Designing a minibinder for a BolA family regulator

The target is a BolA family transcriptional regulator from Zetaproteobacteria.

Target sequence: MEAELVRRRILGVYGDAKVFIEGEGCSLEVRIISDGFTNMPVLNRQKSIMKLFETELASGALHALSIKARTPAEANASVSGLVQLDM

Starting binder: QSEKEFEEFIKEFDDKKIVEEILKSPKDRKKLEAIFRSLSENGELKFSKDGPTAEVIKKLFLN

Every structure here, and every gain, loss or lack of change, is a computational estimate rather than a measurement.

Problem: In the starting binder, E12 on the first helix rests on target P41, S40 has no steady partner, and F61 on the fourth helix covers target L43, Q46, K47 and M50. What do E12A, S40P and F61L do?

Solution: They are predicted to be tolerated, and the starting design remains the current lead. A12 still meets P41. The smaller L61 loses target L43, but binder L60 picks it up, which may compensate.

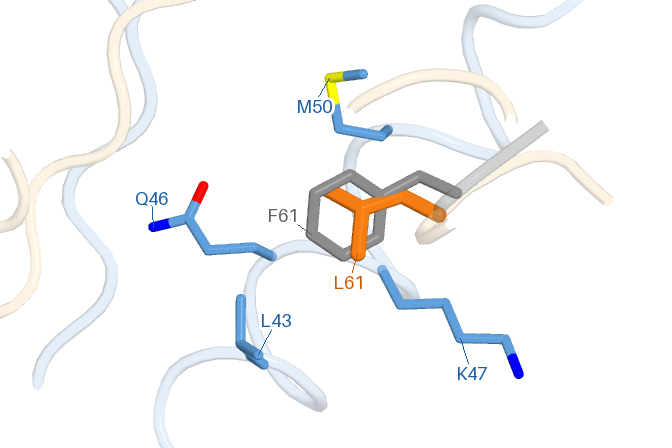
F61L beside target L43, Q46, K47 and M50, with the old side chain gray, the new one orange and target residues blue. Only one of the repeated predictions is pictured each time, with dashes for its possible hydrogen bonds; only those that persist from model to model count as bonds in the text.

Problem: Binder L45, on the strand, pairs its backbone with target I67 and packs against target Q46 and M50. Binder L62 touches target M50, E54 and L57. How do L45I and L62M fare?

Solution: The pair is predicted to be severely damaging, with no reliable docked structure. Isoleucine branches closer to the backbone than leucine and may fit this spot poorly, though this variant cannot separate the mutations.

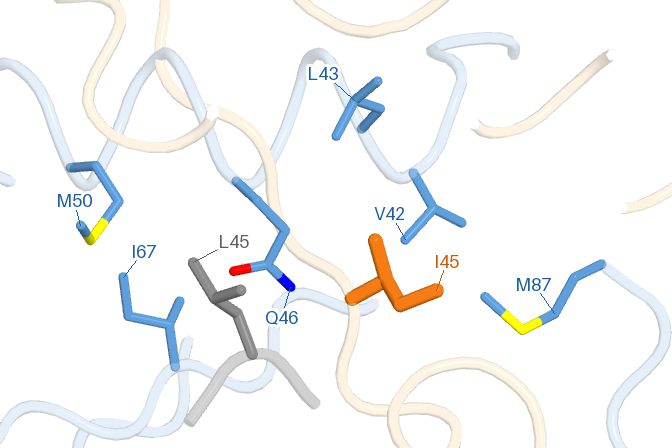
L45I laid onto the earlier pose, near target Q46, M50 and I67.

Problem: Binder N42 grazes target K68 and R70, while binder K46 grazes target L65 and S66. What follows from N42H and K46M?

Solution: The prediction is that both are tolerated, without displacing the lead. H42 brushes only K68, and M46 stays as peripheral as the lysine, so there was probably little to lose.

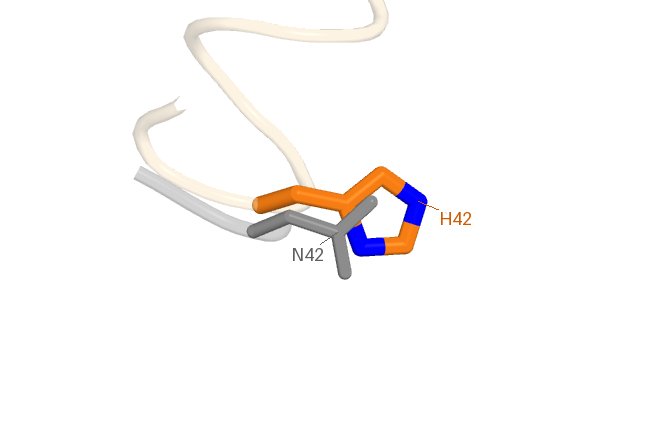
N42H, with no target residue near enough to draw.

Problem: What if E12W replaces the binder glutamate on target P41, and L62M replaces the leucine on target M50, E54 and L57?

Solution: This variant is also predicted to be tolerated, and the lead stays. W12 reaches target L43, N44 and K47, hydrogen bonding to N44, while M62 keeps M50 and L57. Binder D14 loses its salt bridge to K47, so gains and losses may cancel. Methionine can evidently serve at 62, which casts suspicion on L45I in the earlier pair.

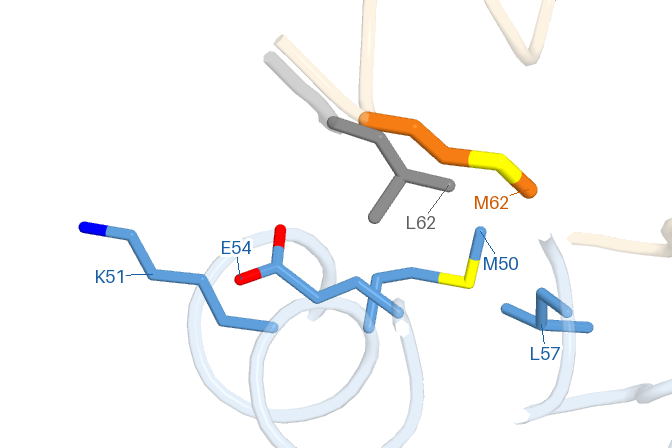
L62M beside target M50, K51, E54 and L57.

Problem: Binder E44, just before the strand, hydrogen bonds to target S66 and lies against target K68. What is the effect of E44L together with E12D, at the position touching target P41?

Solution: Severe damage is predicted, and no dependable pose emerges. Leucine can neither make that hydrogen bond nor complement the lysine's charge, a plausible cause, although E12D may contribute.

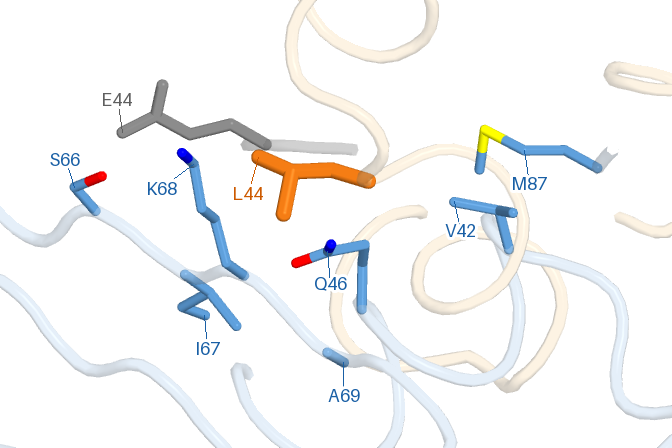
E44L laid onto the earlier pose, near target S66, I67 and K68.

Problem: Binder E5 has no lasting target contact, and E12 sits on target P41. How does the design respond to E5A and E12Q?

Solution: The mutations are predicted to be advantageous, and this variant becomes the current lead. Q12 packs against target L43 and hydrogen bonds to the backbone of target M87, though binder D14 loses its salt bridge. An amide can donate a hydrogen bond where a carboxylate cannot, which may help. A5 touches nothing but could stabilize its helix, so the credit is uncertain.

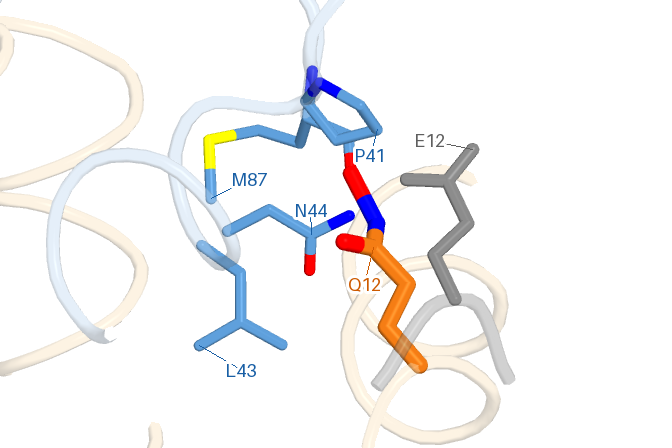
E12Q among target P41, L43, N44 and M87.

Problem: Binder E7 makes no steady contact, and K46 only skims target L65 and S66. Do E7L and K46V matter?

Solution: They are predicted to be tolerated and are not kept. Neither changes its contacts, so the added hydrophobic groups apparently find little to bury against.

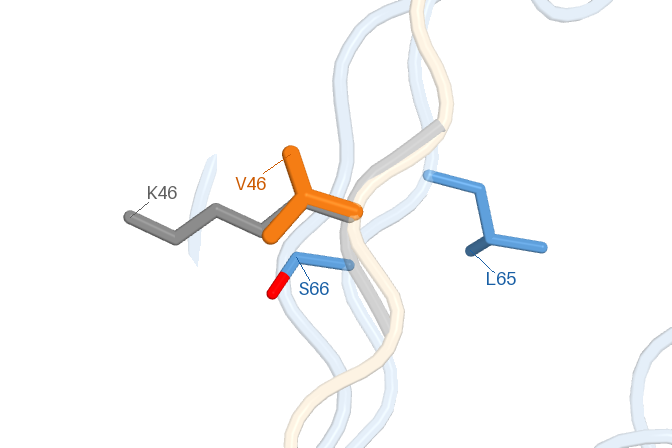
K46V next to target L65 and S66.

Problem: Near the end of the binder's third helix, S40 brushes target L85, and N42 has a backbone hydrogen bond with target R70. What happens with S40N and N42Q?

Solution: The predicted effect is severely damaging, leaving no trustworthy pose. Proline at 40 and histidine at 42 were accepted earlier, so size alone is a poor explanation, and the contacts do not identify the cause.

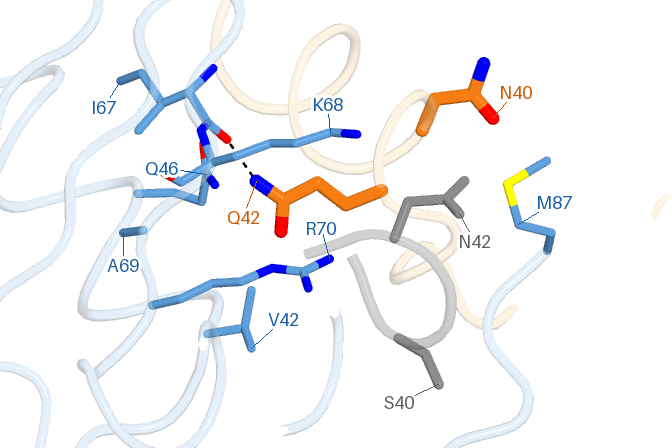
N42Q and S40N, with target V42, Q46, K68, R70 and M87.

Problem: Binder F47 packs against target L57 and pairs its backbone with target L65. Binder S48 skims target H63 and A64, and K30 has no steady partner. What comes of K30R, F47Y and S48K?

Solution: All three together are predicted to be tolerated, so the lead is unchanged. Y47 preserves the ring packing and backbone pairing, while K48 and R30 add no contacts.

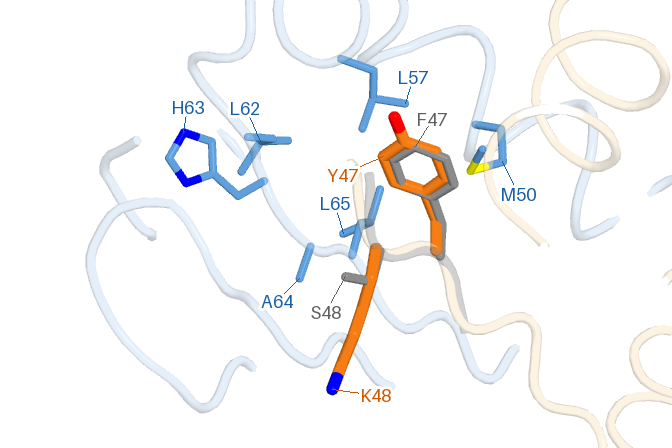
F47Y and S48K near target L57, H63, A64 and L65.

Problem: In the current lead, binder E44 engages target S66 and K68, and F61 lies on target L43 and Q46. How do E44D and F61L perform?

Solution: This pair is predicted to be plainly damaging. D44 still touches K68 but loses the bond to S66, and binder G43 loses its backbone bond to target Q46. L61 contacts target L43, K47 and M50. Since F61L was tolerated in another combination, the short reach of aspartate is the likelier problem.

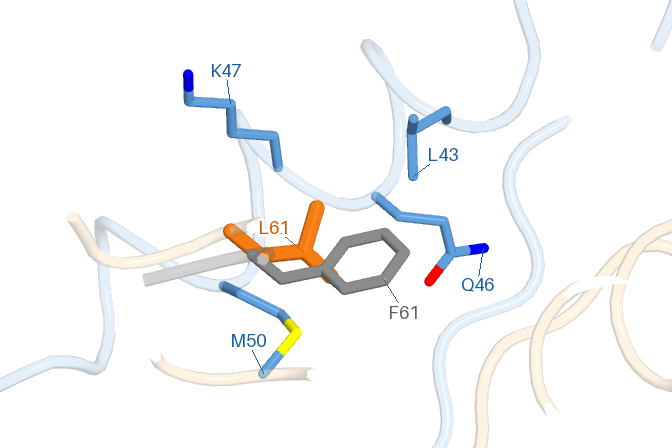
F61L against target L43, Q46, K47 and M50.

Problem: Binder Q12 touches target L43 and M87, F13 covers target L43 and K47, and L45 meets target Q46, M50 and I67. What do Q12M, F13S and L45I do?

Solution: They are predicted to be severely damaging, and the binder cannot be placed with confidence. The variant removes an amide and an aromatic ring and repeats the suspect L45I. Any of these could be responsible.

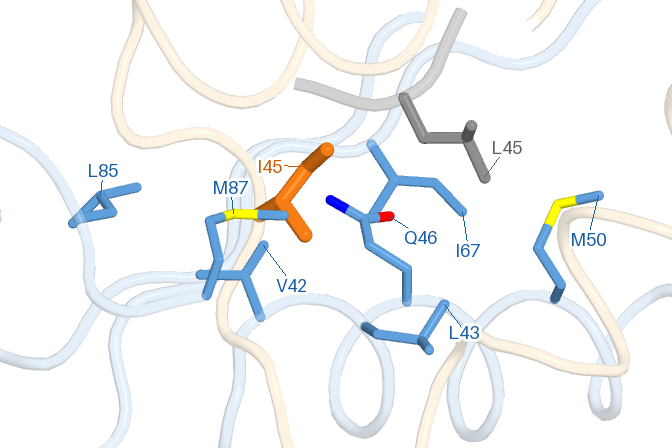
L45I laid onto the earlier pose, near target V42, Q46, M50 and I67.

Problem: Three binder residues make only glancing contact: S40 with target L85, K46 with target L65 and S66, and S48 with target H63 and A64. What about S40A, K46V and S48K?

Solution: Severely damaging is the prediction, and the binder shifts position. V46 packs against S66, and the third helix gains contacts with target V42 and L43. Meanwhile binder F13 leaves L43, and binder L39 and G43 let go of target Q46. K46V and S48K were each tolerated before, and the local contacts do not explain the shift.

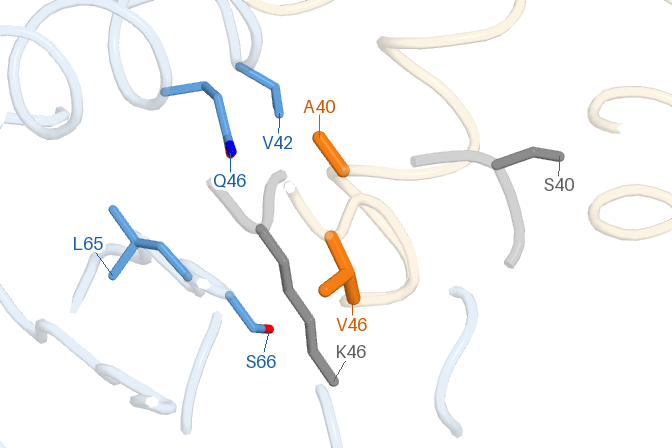
S40A and K46V, with the old binder laid onto the new pose, near target V42, Q46, L65 and S66.

Problem: Binder Q12 contacts target L43 and M87, F36 has no steady partner, and K46 skims target L65 and S66. What results from Q12E, F36M and K46E?

Solution: The combination is predicted to be severely damaging, with no credible pose. Glutamate at 12 docked in the starting design, so that reversal alone seems insufficient. F36 may support the binder's fold, or the added negative charge may be unfavorable.

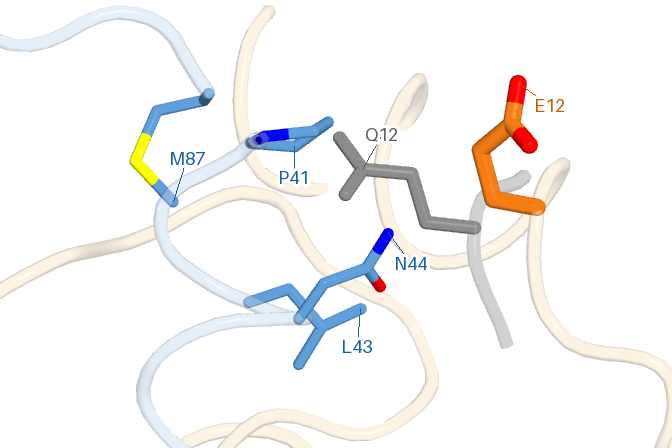
Q12E laid onto the earlier pose, among target P41, L43, N44 and M87.

Problem: Binder S38, on the third helix, has no steady contact, and S48 brushes target H63 and A64. How do S38N and S48K fare?

Solution: They are predicted to be advantageous, giving a new current lead. N38 still has no partner and K48 remains marginal, so the contacts do not account for the gain.

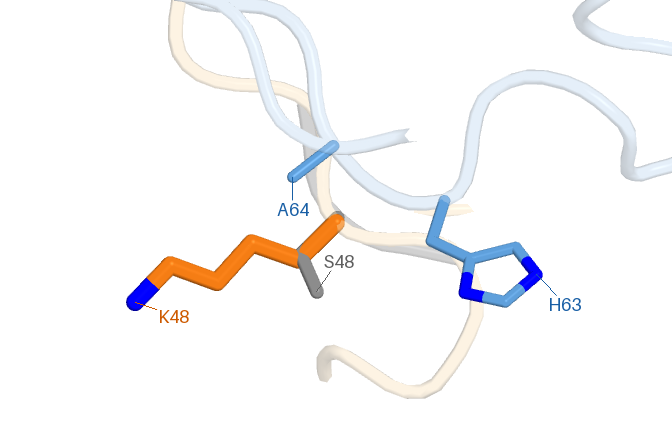
S48K beside target H63 and A64.

Problem: Binder E44 holds target S66 and K68. At the strand's other end, binder K49 packs against target H63 and shares a backbone hydrogen bond with it. What do E44Q and K49P change?

Solution: A severely damaging effect is predicted, and no reliable complex forms in the model. Proline lacks a backbone NH and could disrupt the strand pairing, while glutamine removes the negative charge beside K68. Either or both may matter.

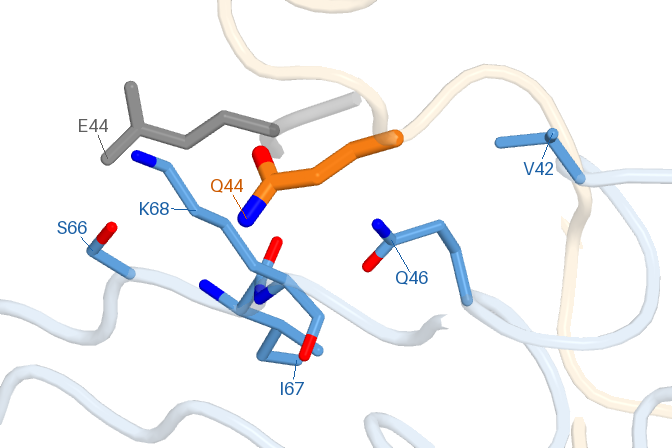
E44Q laid onto the earlier pose, near target S66, I67 and K68.

Problem: Binder I18 has no steady target contact, F47 meets target L57 and L65, and K58 on the fourth helix just reaches L57. What is the effect of I18A, F47Y and K58M?

Solution: This variant is predicted to be advantageous and takes over as the current lead. M58 packs against L57, Y47 keeps the earlier contacts, and binder D14 regains its salt bridge to target K47. An uncharged methionine should suit the leucine's surface better than lysine does, but K58M is not tested alone.

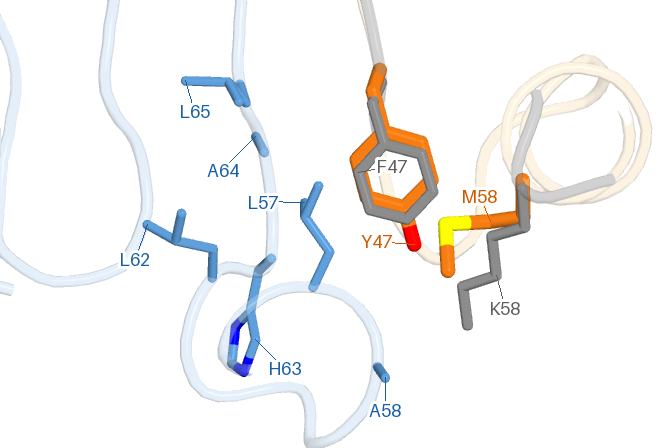
F47Y and K58M around target L57, A58, L62 and L65.

Problem: Binder S40 now packs against target M87, K46 skims target L65 and S66, and G51 has no steady partner. What follows from S40A, K46V and G51S?

Solution: They are predicted to be tolerated, and the lead stands. A40 only brushes target V83, binder L39 loses M87, and the other two positions gain nothing. S40A and K46V appeared together in a damaging variant earlier, so their effect seems to depend on the surrounding sequence.

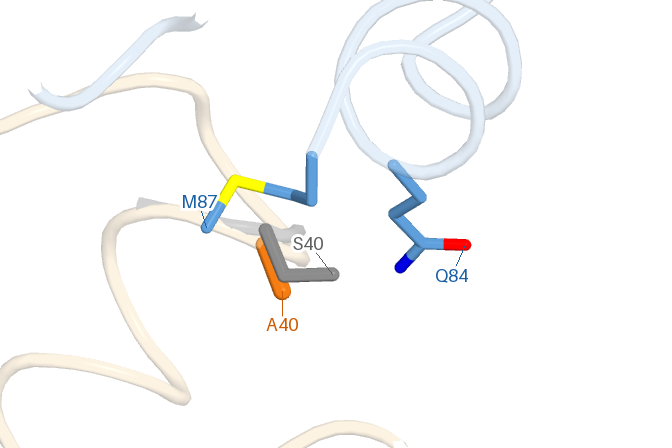
S40A near target Q84 and M87.

The best design carries E5A, E12Q, I18A, S38N, F47Y, S48K and K58M. It is predicted to be far better than the start, with a confidently modelled interface.

Final binder: QSEKAFEEFIKQFDDKKAVEEILKSPKDRKKLEAIFRNLSENGELKYKKDGPTAEVIMKLFLN

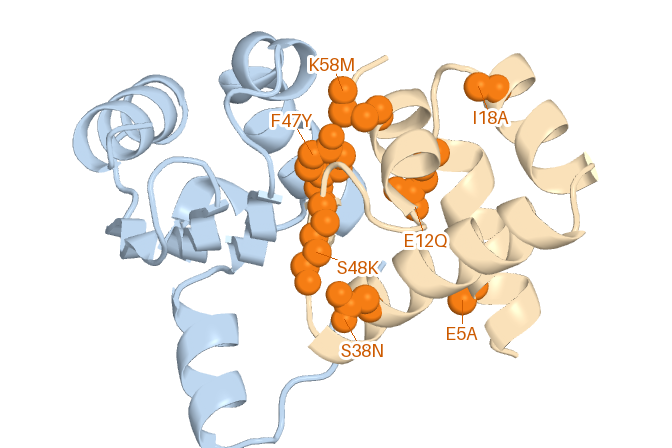
The final complex, with the target pale blue, the binder pale orange and the mutated side chains as orange spheres.

The predictions favor a binder that extends the target's sheet, with binder L45, Y47 and K49 pairing their backbones with target I67, L65 and H63. They favor leucine at 45, an aromatic ring at 47, and glutamate at 44 for target S66 and K68.

Hydrophobic side chains cover the neighboring helical surface: binder F9, F13, L39 and F61 around target V42, L43 and Q46, and M58 and L62 toward target L57. Binder F9, F36, L39 and S40 gather around target M87. At the edges, glutamine at 12 bonds to that residue's backbone, and aspartate at 14 pairs with target K47.

The predictions argue against replacing E44, isoleucine at 45, proline at 49 and loss of the ring at 13, although each was tried only alongside other mutations. Even changes at lightly contacting positions can upset the modelled pose in combination.